Target, a universal stress protein from Chlamydiota: MYQTILVALDLVKTETCPVLKKARELQKLTGGKIHLIHVVEQFYTYDTPPYPFDLNEIQDQVIEAAEEKLGKVAEEFNVPESRRYVPVGSAKERILEAAQEIKADLIVVGSHSRQGISYLILGSTANGVLHGATCDVLAVRAQ

Starting design, a 91-residue minibinder: GKSDKEFLESLSPDALEELREIVREFEENPDIDSEELKKKMKEFVEKVKESNGGKDPNFKIMAIFFNGSDPDSIVLLIQVFLKRIRKALNQ

Computed backbone of the complex, before any changes:
Amino acid sequence: MYQTILVALDLVKTETCPVLKKARELQKLTGGKIHLIHVVEQFYTYDTPPYPFDLNEIQDQVIEAAEEKLGKVAEEFNVPESRRYVPVGSAKERILEAAQEIKADLIVVGSHSRQGISYLILGSTANGVLHGATCDVLAVRAQ
Amino acid sequence: GKSDKEFLESLSPDALEELREIVREFEENPDIDSEELKKKMKEFVEKVKESNGGKDPNFKIMAIFFNGSDPDSIVLLIQVFLKRIRKALNQ
């Protein structure tokens, strides 16, 4: 039970720890392995947009920043490079693809509430993962 | 780069000053709250749009990401953008 755990992280704060801490608690109970994923979303463009910025250069820099942040989190939790992923694309699609590829039996995602709402609202990523997953999904509440 | 400087030169004095302030705040506190940082950038984009007669030809990327995107990549994008602007301001 839960031998291959894919954890989707947002990397915005060091306090992505609630999601990873929960996954680690499960990993300790099951003896499974944790894999980490952060998807760098594809930046949309209009058909022929006049951009003030080099989008490819900016996207490369975002990827580098994500790889650096994911690496620091992974080292803190002893997750080797072979179990870390920073793909580019649609978050839900890349998470589901990674889960299939590693044969994950659990996907762990974060959830966040909008201010002033008393019930859980799943973002588009978590909602899409729930619809497409062929394994269990755990949505961890961010405190 | 040259496109970063051209962007800065296109800003009104008020918009440029607001951007300088955001850059300074991020430099002084790189761990600034993500929601606060997104709010400051949204306000900046709106100010630039108002100065440009309500049109946003120079901020299509930012406008697209602020209209309901997942916040994960947007905060990293904002941080990368602010680091580039700091470099351009210091040239």

The site combined a target loop rich in aromatics and prolines (F43, Y46, P52, F53) with the following helix (L55 through K69), flanked by V12, D10, E41 and T125. The binder met it with helices 1, 4 and 5 and the loop before helix 5. All structures here were computed, and every binding outcome is a prediction drawn from those modeled complexes, with nothing measured. Mutations refer to the binder, and each trial was compared with the reference, meaning the best design up to then.

In trial 1, L77K was predicted to diminish binding. This helix 5 leucine lay against target F43 and V62. Lysine kept those neighbors and reached target E41, which also gained hydrogen bonds from binder S69. A charge beside a hydrophobic patch probably cost more than these additions returned.

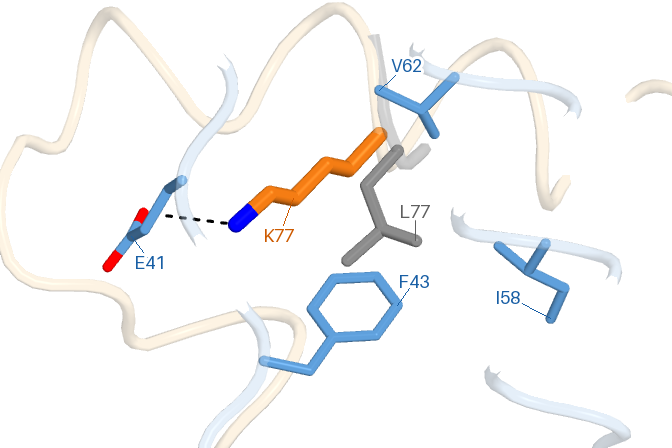
L77K near target E41, F43, I58 and V62, with the old side chain gray, the new one orange and target residues blue. Only one of the repeated predictions is pictured each time, with dashes for its possible hydrogen bonds; the text counts only contacts that most of the models share.

Trial 2, F7D+I61V+R84E, was predicted to be severely damaging, leaving no reliable binding arrangement. Binder F7 (helix 1) had covered target P52 and F53, and I61 (helix 4) had met L55. R84 (helix 5) had formed a salt bridge with target E57, hydrogen-bonded to Q61 and leaned on I58. A glutamate there could repel E57, but the three effects could not be separated.

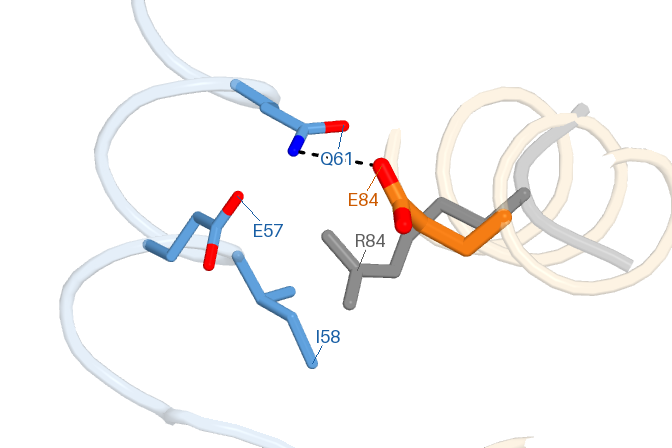
R84E beside target E57, I58 and Q61.

N58E, in trial 3, was predicted to be tolerated. The helix 4 asparagine had rested on target P52, whereas glutamate found no lasting partner. That contact seemed dispensable.

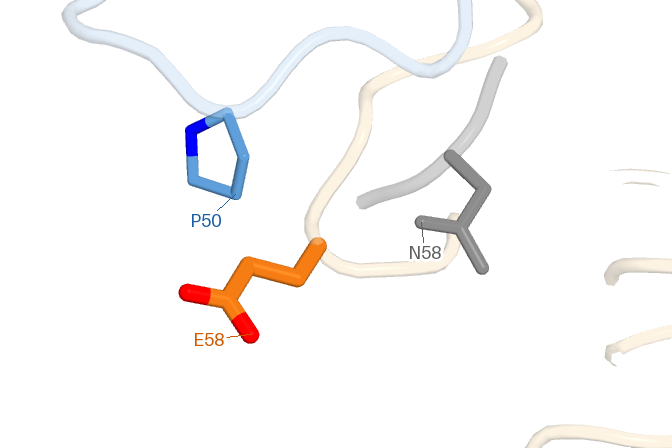
N58E near target P50, with the old binder overlaid on the new pose.

Trial 4 tested L76I, which was predicted to boost binding. On helix 5, isoleucine retained leucine's contacts with target V62, A66 and K69 and added L11. Its earlier branching may have fitted this largely nonpolar recess better. Elsewhere, binder S34, I61 and I64 picked up target V12, F53 and F43, respectively. This design became the reference.

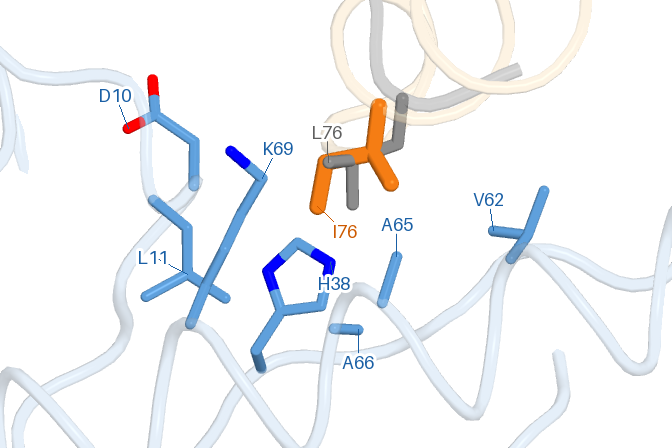
L76I among target D10, L11, H38, V62, A65, A66 and K69.

For trial 5, D4F+K60L+S73G, the prediction was a steep loss of binding, and the complex could not be modeled dependably. Binder D4 (helix 1) had touched target F53, K60 (helix 4) had lain along Y46 and Y51, and loop residue S73 had grazed H38 through E41. Losing lysine's reach or loosening the loop might have mattered, but no single mutation could be blamed.

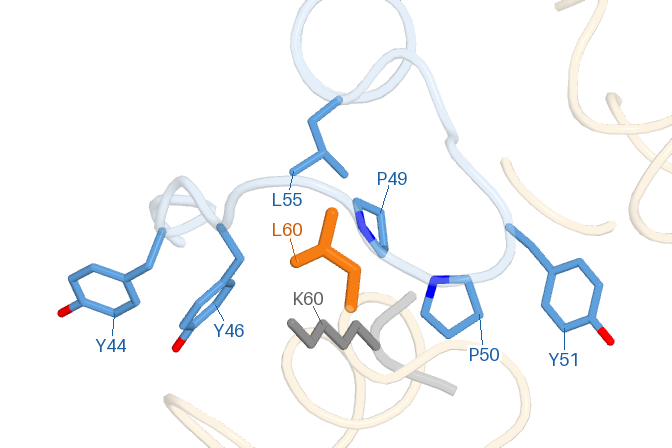
K60L with target Y44, Y46, P49, P50, Y51 and L55.

K60R alone, in trial 6, was predicted to leave binding about the same. Arginine stayed against target Y46 and let go of Y51, suggesting that either long, basic side chain could serve here.

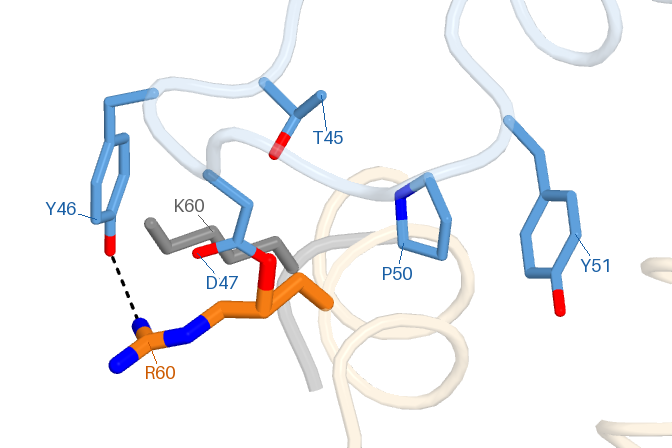
K60R with target T45, Y46, D47, P50 and Y51.

Trial 7, K42D, was predicted to be damaging. Neither side chain at this helix 3 position had a persistent target contact, yet the binder shifted. Its F65 gained target F43 and L55, while S34, K60 and I61 lost V12, Y51 and F53, and its D72 approached the similarly charged target D10. The charge reversal presumably acted indirectly.

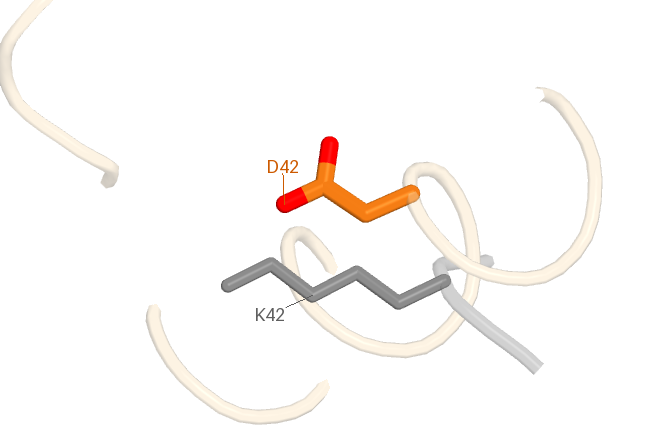
K42D, with no target residue close enough to draw.

Binding was predicted to diminish with I85Q in trial 8. The helix 5 isoleucine had no stable hold on the target, and glutamine only brushed F53. In the binder loop, P71 lost target E41, while D72 lost its hydrogen bond to T125 and came near D10. Isoleucine may have supported the binder's own packing.

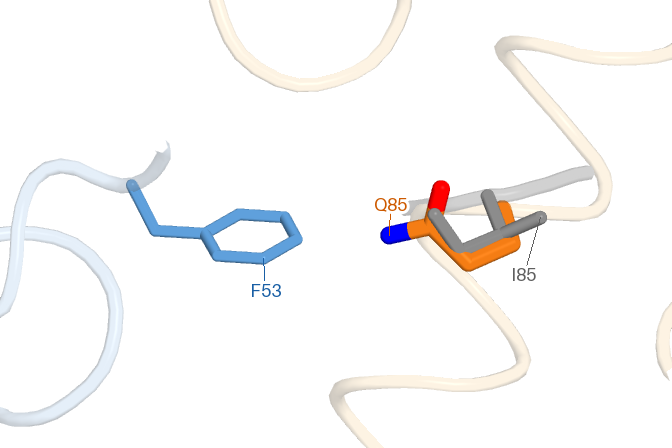
I85Q near target F53.

In trial 9, D31N was predicted to be neutral. Removing the charge from this loop residue broke a salt bridge with target K13. Exposed ion pairs compete with water, which may explain why this one mattered little.

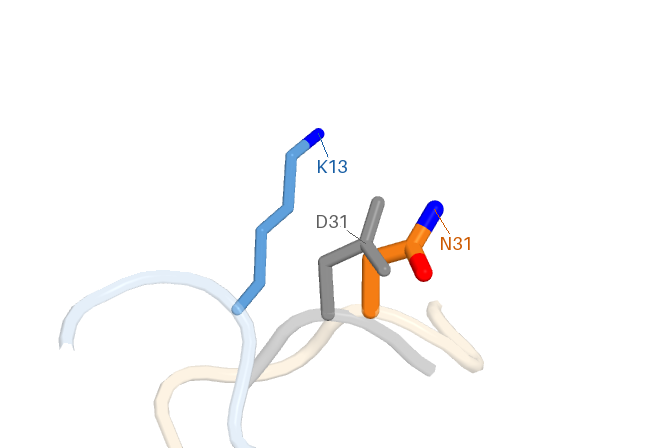
D31N near target K13.

D4Q, trial 10, was predicted to diminish binding. Both aspartate and glutamine touched target F53, so the contacts offered no explanation. Aspartate often stabilizes the beginning of a helix, and might have done so in helix 1.

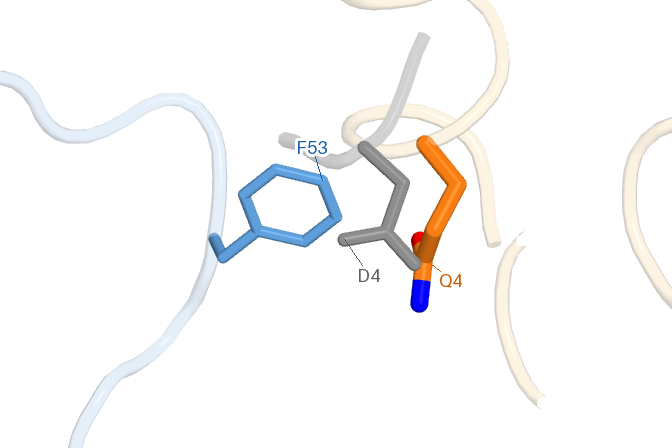
D4Q beside target F53.

Trial 11 introduced R84Y, predicted to be highly damaging. No trustworthy complex emerged. Arginine had offered a positive charge to target E57, a hydrogen bond to Q61 and an aliphatic stem to I58. Tyrosine, neutral and more rigid, apparently could not fill that combined role.

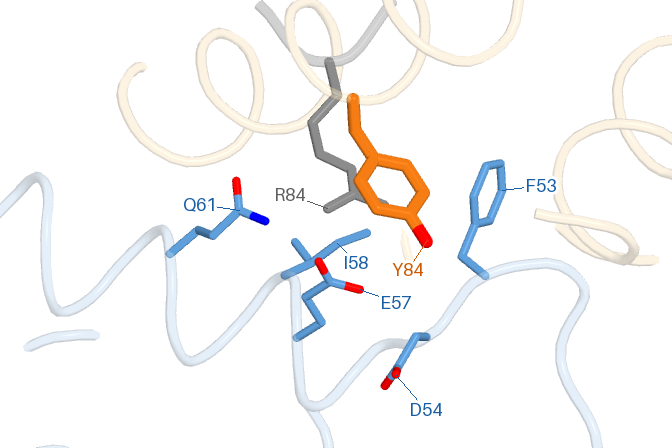
R84Y with target F53, D54, E57, I58 and Q61.

P71S+V80P+F81V, in trial 12, was predicted to diminish binding sharply, with the binder's placement left uncertain. Loop residue P71 had touched target E41. On helix 5, V80 had met target Q61 and V62, and F81 had met F53. A proline within that helix was a plausible culprit, though it was never tested alone.

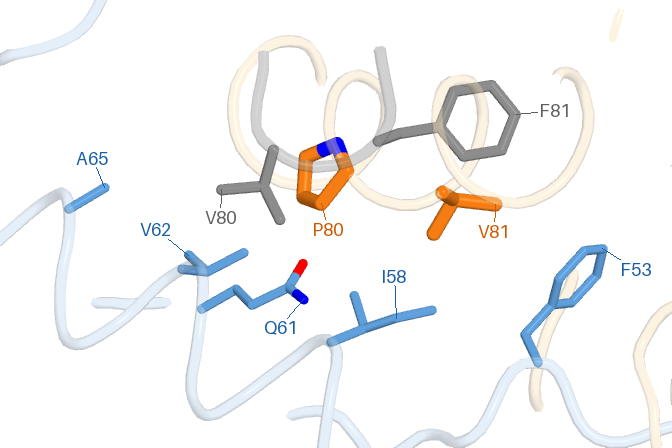
V80P and F81V with target F53, I58, Q61, V62 and A65.

The trial 13 combination, S3A+I61M+D70G, was predicted to be damaging. Alanine in helix 1 still touched target P52 but lacked serine's hydrogen bond to its backbone. Methionine kept target F53 and added I58, while loop position 70 had no regular partner before or after. Binder I76 also lost target V62. The added methionine contact evidently did not offset the other changes.

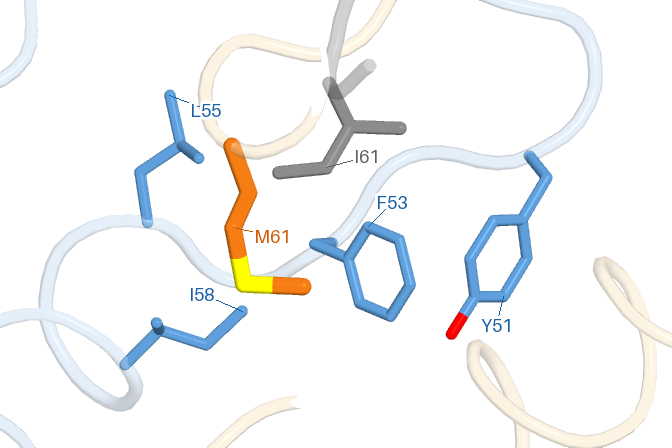
I61M with target Y51, F53, L55 and I58.

Trial 14, F65L, was predicted to be advantageous. In the reference, this helix 4 phenylalanine had no consistent target contact. Leucine nestled against target F43, L55 and I58, while binder I61 moved from F53 to Y51. The smaller, more flexible side chain probably settled more easily into this hydrophobic patch. F65L joined L76I in the reference.

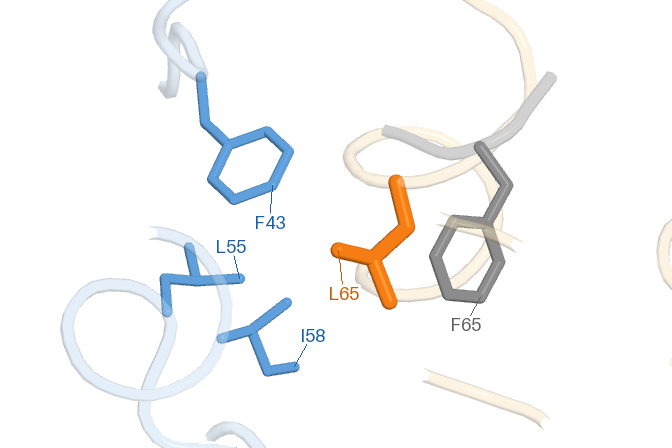
F65L against target F43, L55 and I58.

In trial 15, F7M+K60R+R84S was predicted to be very damaging, yielding no credible docking. Binder F7 had covered target P52 and F53, K60 had only skimmed D47, and R84 had engaged E57, I58 and Q61. K60R had been tolerated on an earlier reference and R84Y had not, which cast suspicion on the loss of R84 without clearing F7M.

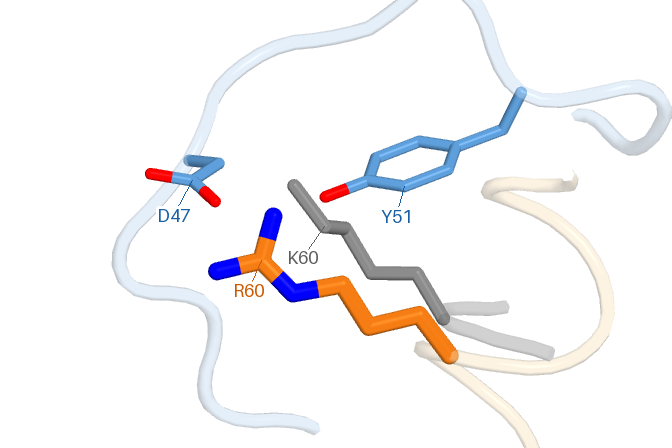
K60R near target D47 and Y51, with the variant overlaid on the earlier design's pose.

N58D, trial 16, was predicted to diminish binding greatly. Asparagine had only grazed target P52, aspartate made no lasting contact, and binder I61 lost target Y51 and L55. Since glutamate had been tolerated, albeit on the starting design, charge alone seemed an unlikely cause. The shorter aspartate may have unsettled helix 4.

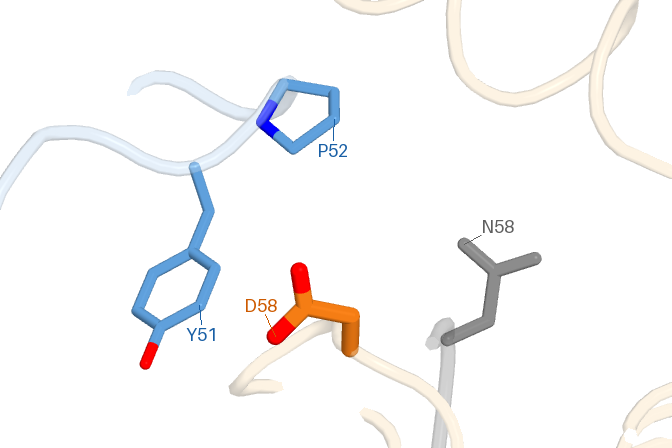
N58D near target Y51 and P52.

Trial 17, E18T+I64H+P71F, was predicted to boost binding. Position 18, on helix 2, had no sustained target contact in either form. On helix 4, I64 had loosely touched target F43, Y44, T45 and L55, whereas histidine hydrogen-bonded to the F43 backbone and rested on P49. Phenylalanine at 71 kept target E41 and added F43. Binder D70 gained a hydrogen bond to target S124, although S3 lost its bond to P52, and S34 and I61 lost V12 and L55. A firmer grip around target F43 was a reasonable explanation, but no mutation was isolated. All three were carried forward.

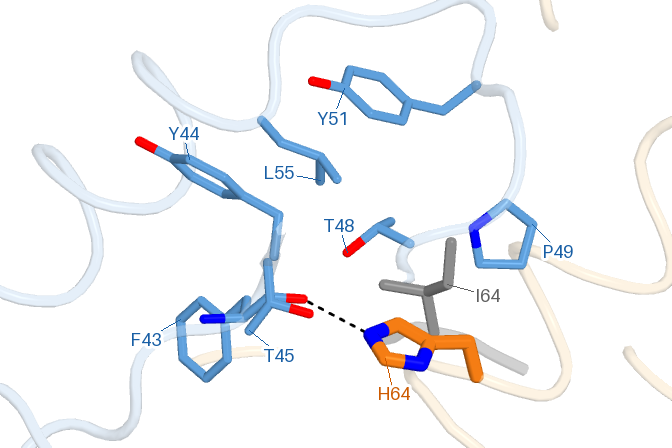
I64H with target F43, Y44, T45, T48, P49, Y51 and L55.

The best design overall carried E18T+I64H+F65L+P71F+L76I. It was predicted to bind far better than the starting design, through a confidently modeled interface.

Final sequence: GKSDKEFLESLSPDALETLREIVREFEENPDIDSEELKKKMKEFVEKVKESNGGKDPNFKIMAHLFNGSDFDSIVILIQVFLKRIRKALNQ

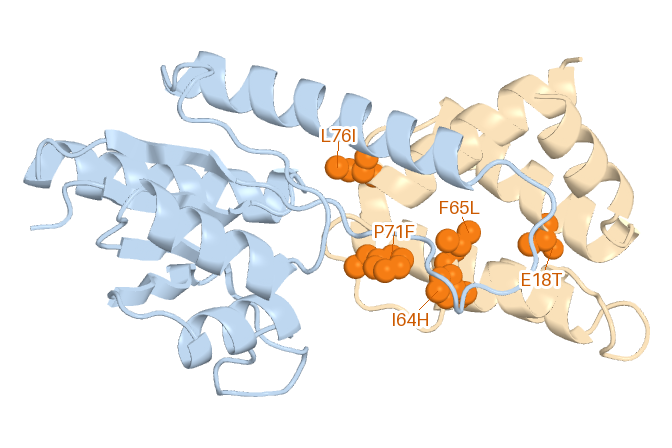
The final complex, with the target pale blue, the binder pale orange and side chains that differ from the start as orange spheres.

For this target, the predictions favored a hydrophobic center with well-placed polar groups around it. On binder helix 5, that meant isoleucine at 76 for target L11, V62, A66 and K69, leucine at 77 for F43 and V62, and arginine at 84 for E57, I58 and Q61. On helix 4, they favored leucine over phenylalanine at 65, which finished against target F53 and L55, and accepted lysine or arginine at 60. A hydrogen-bonding histidine at 64 and an aromatic at 71 were favored as part of a group. Binder F7, covering target P52 and F53, and V80, against Q61 and V62, stayed in place but were never tested singly.

The predictions argued against lysine at 77, aspartate at 58, proline within helix 5 and every tested replacement of R84, though the proline and two of those replacements came with other mutations. They also favored retaining binder D4, K42 and I85, whose value was not apparent from their target contacts.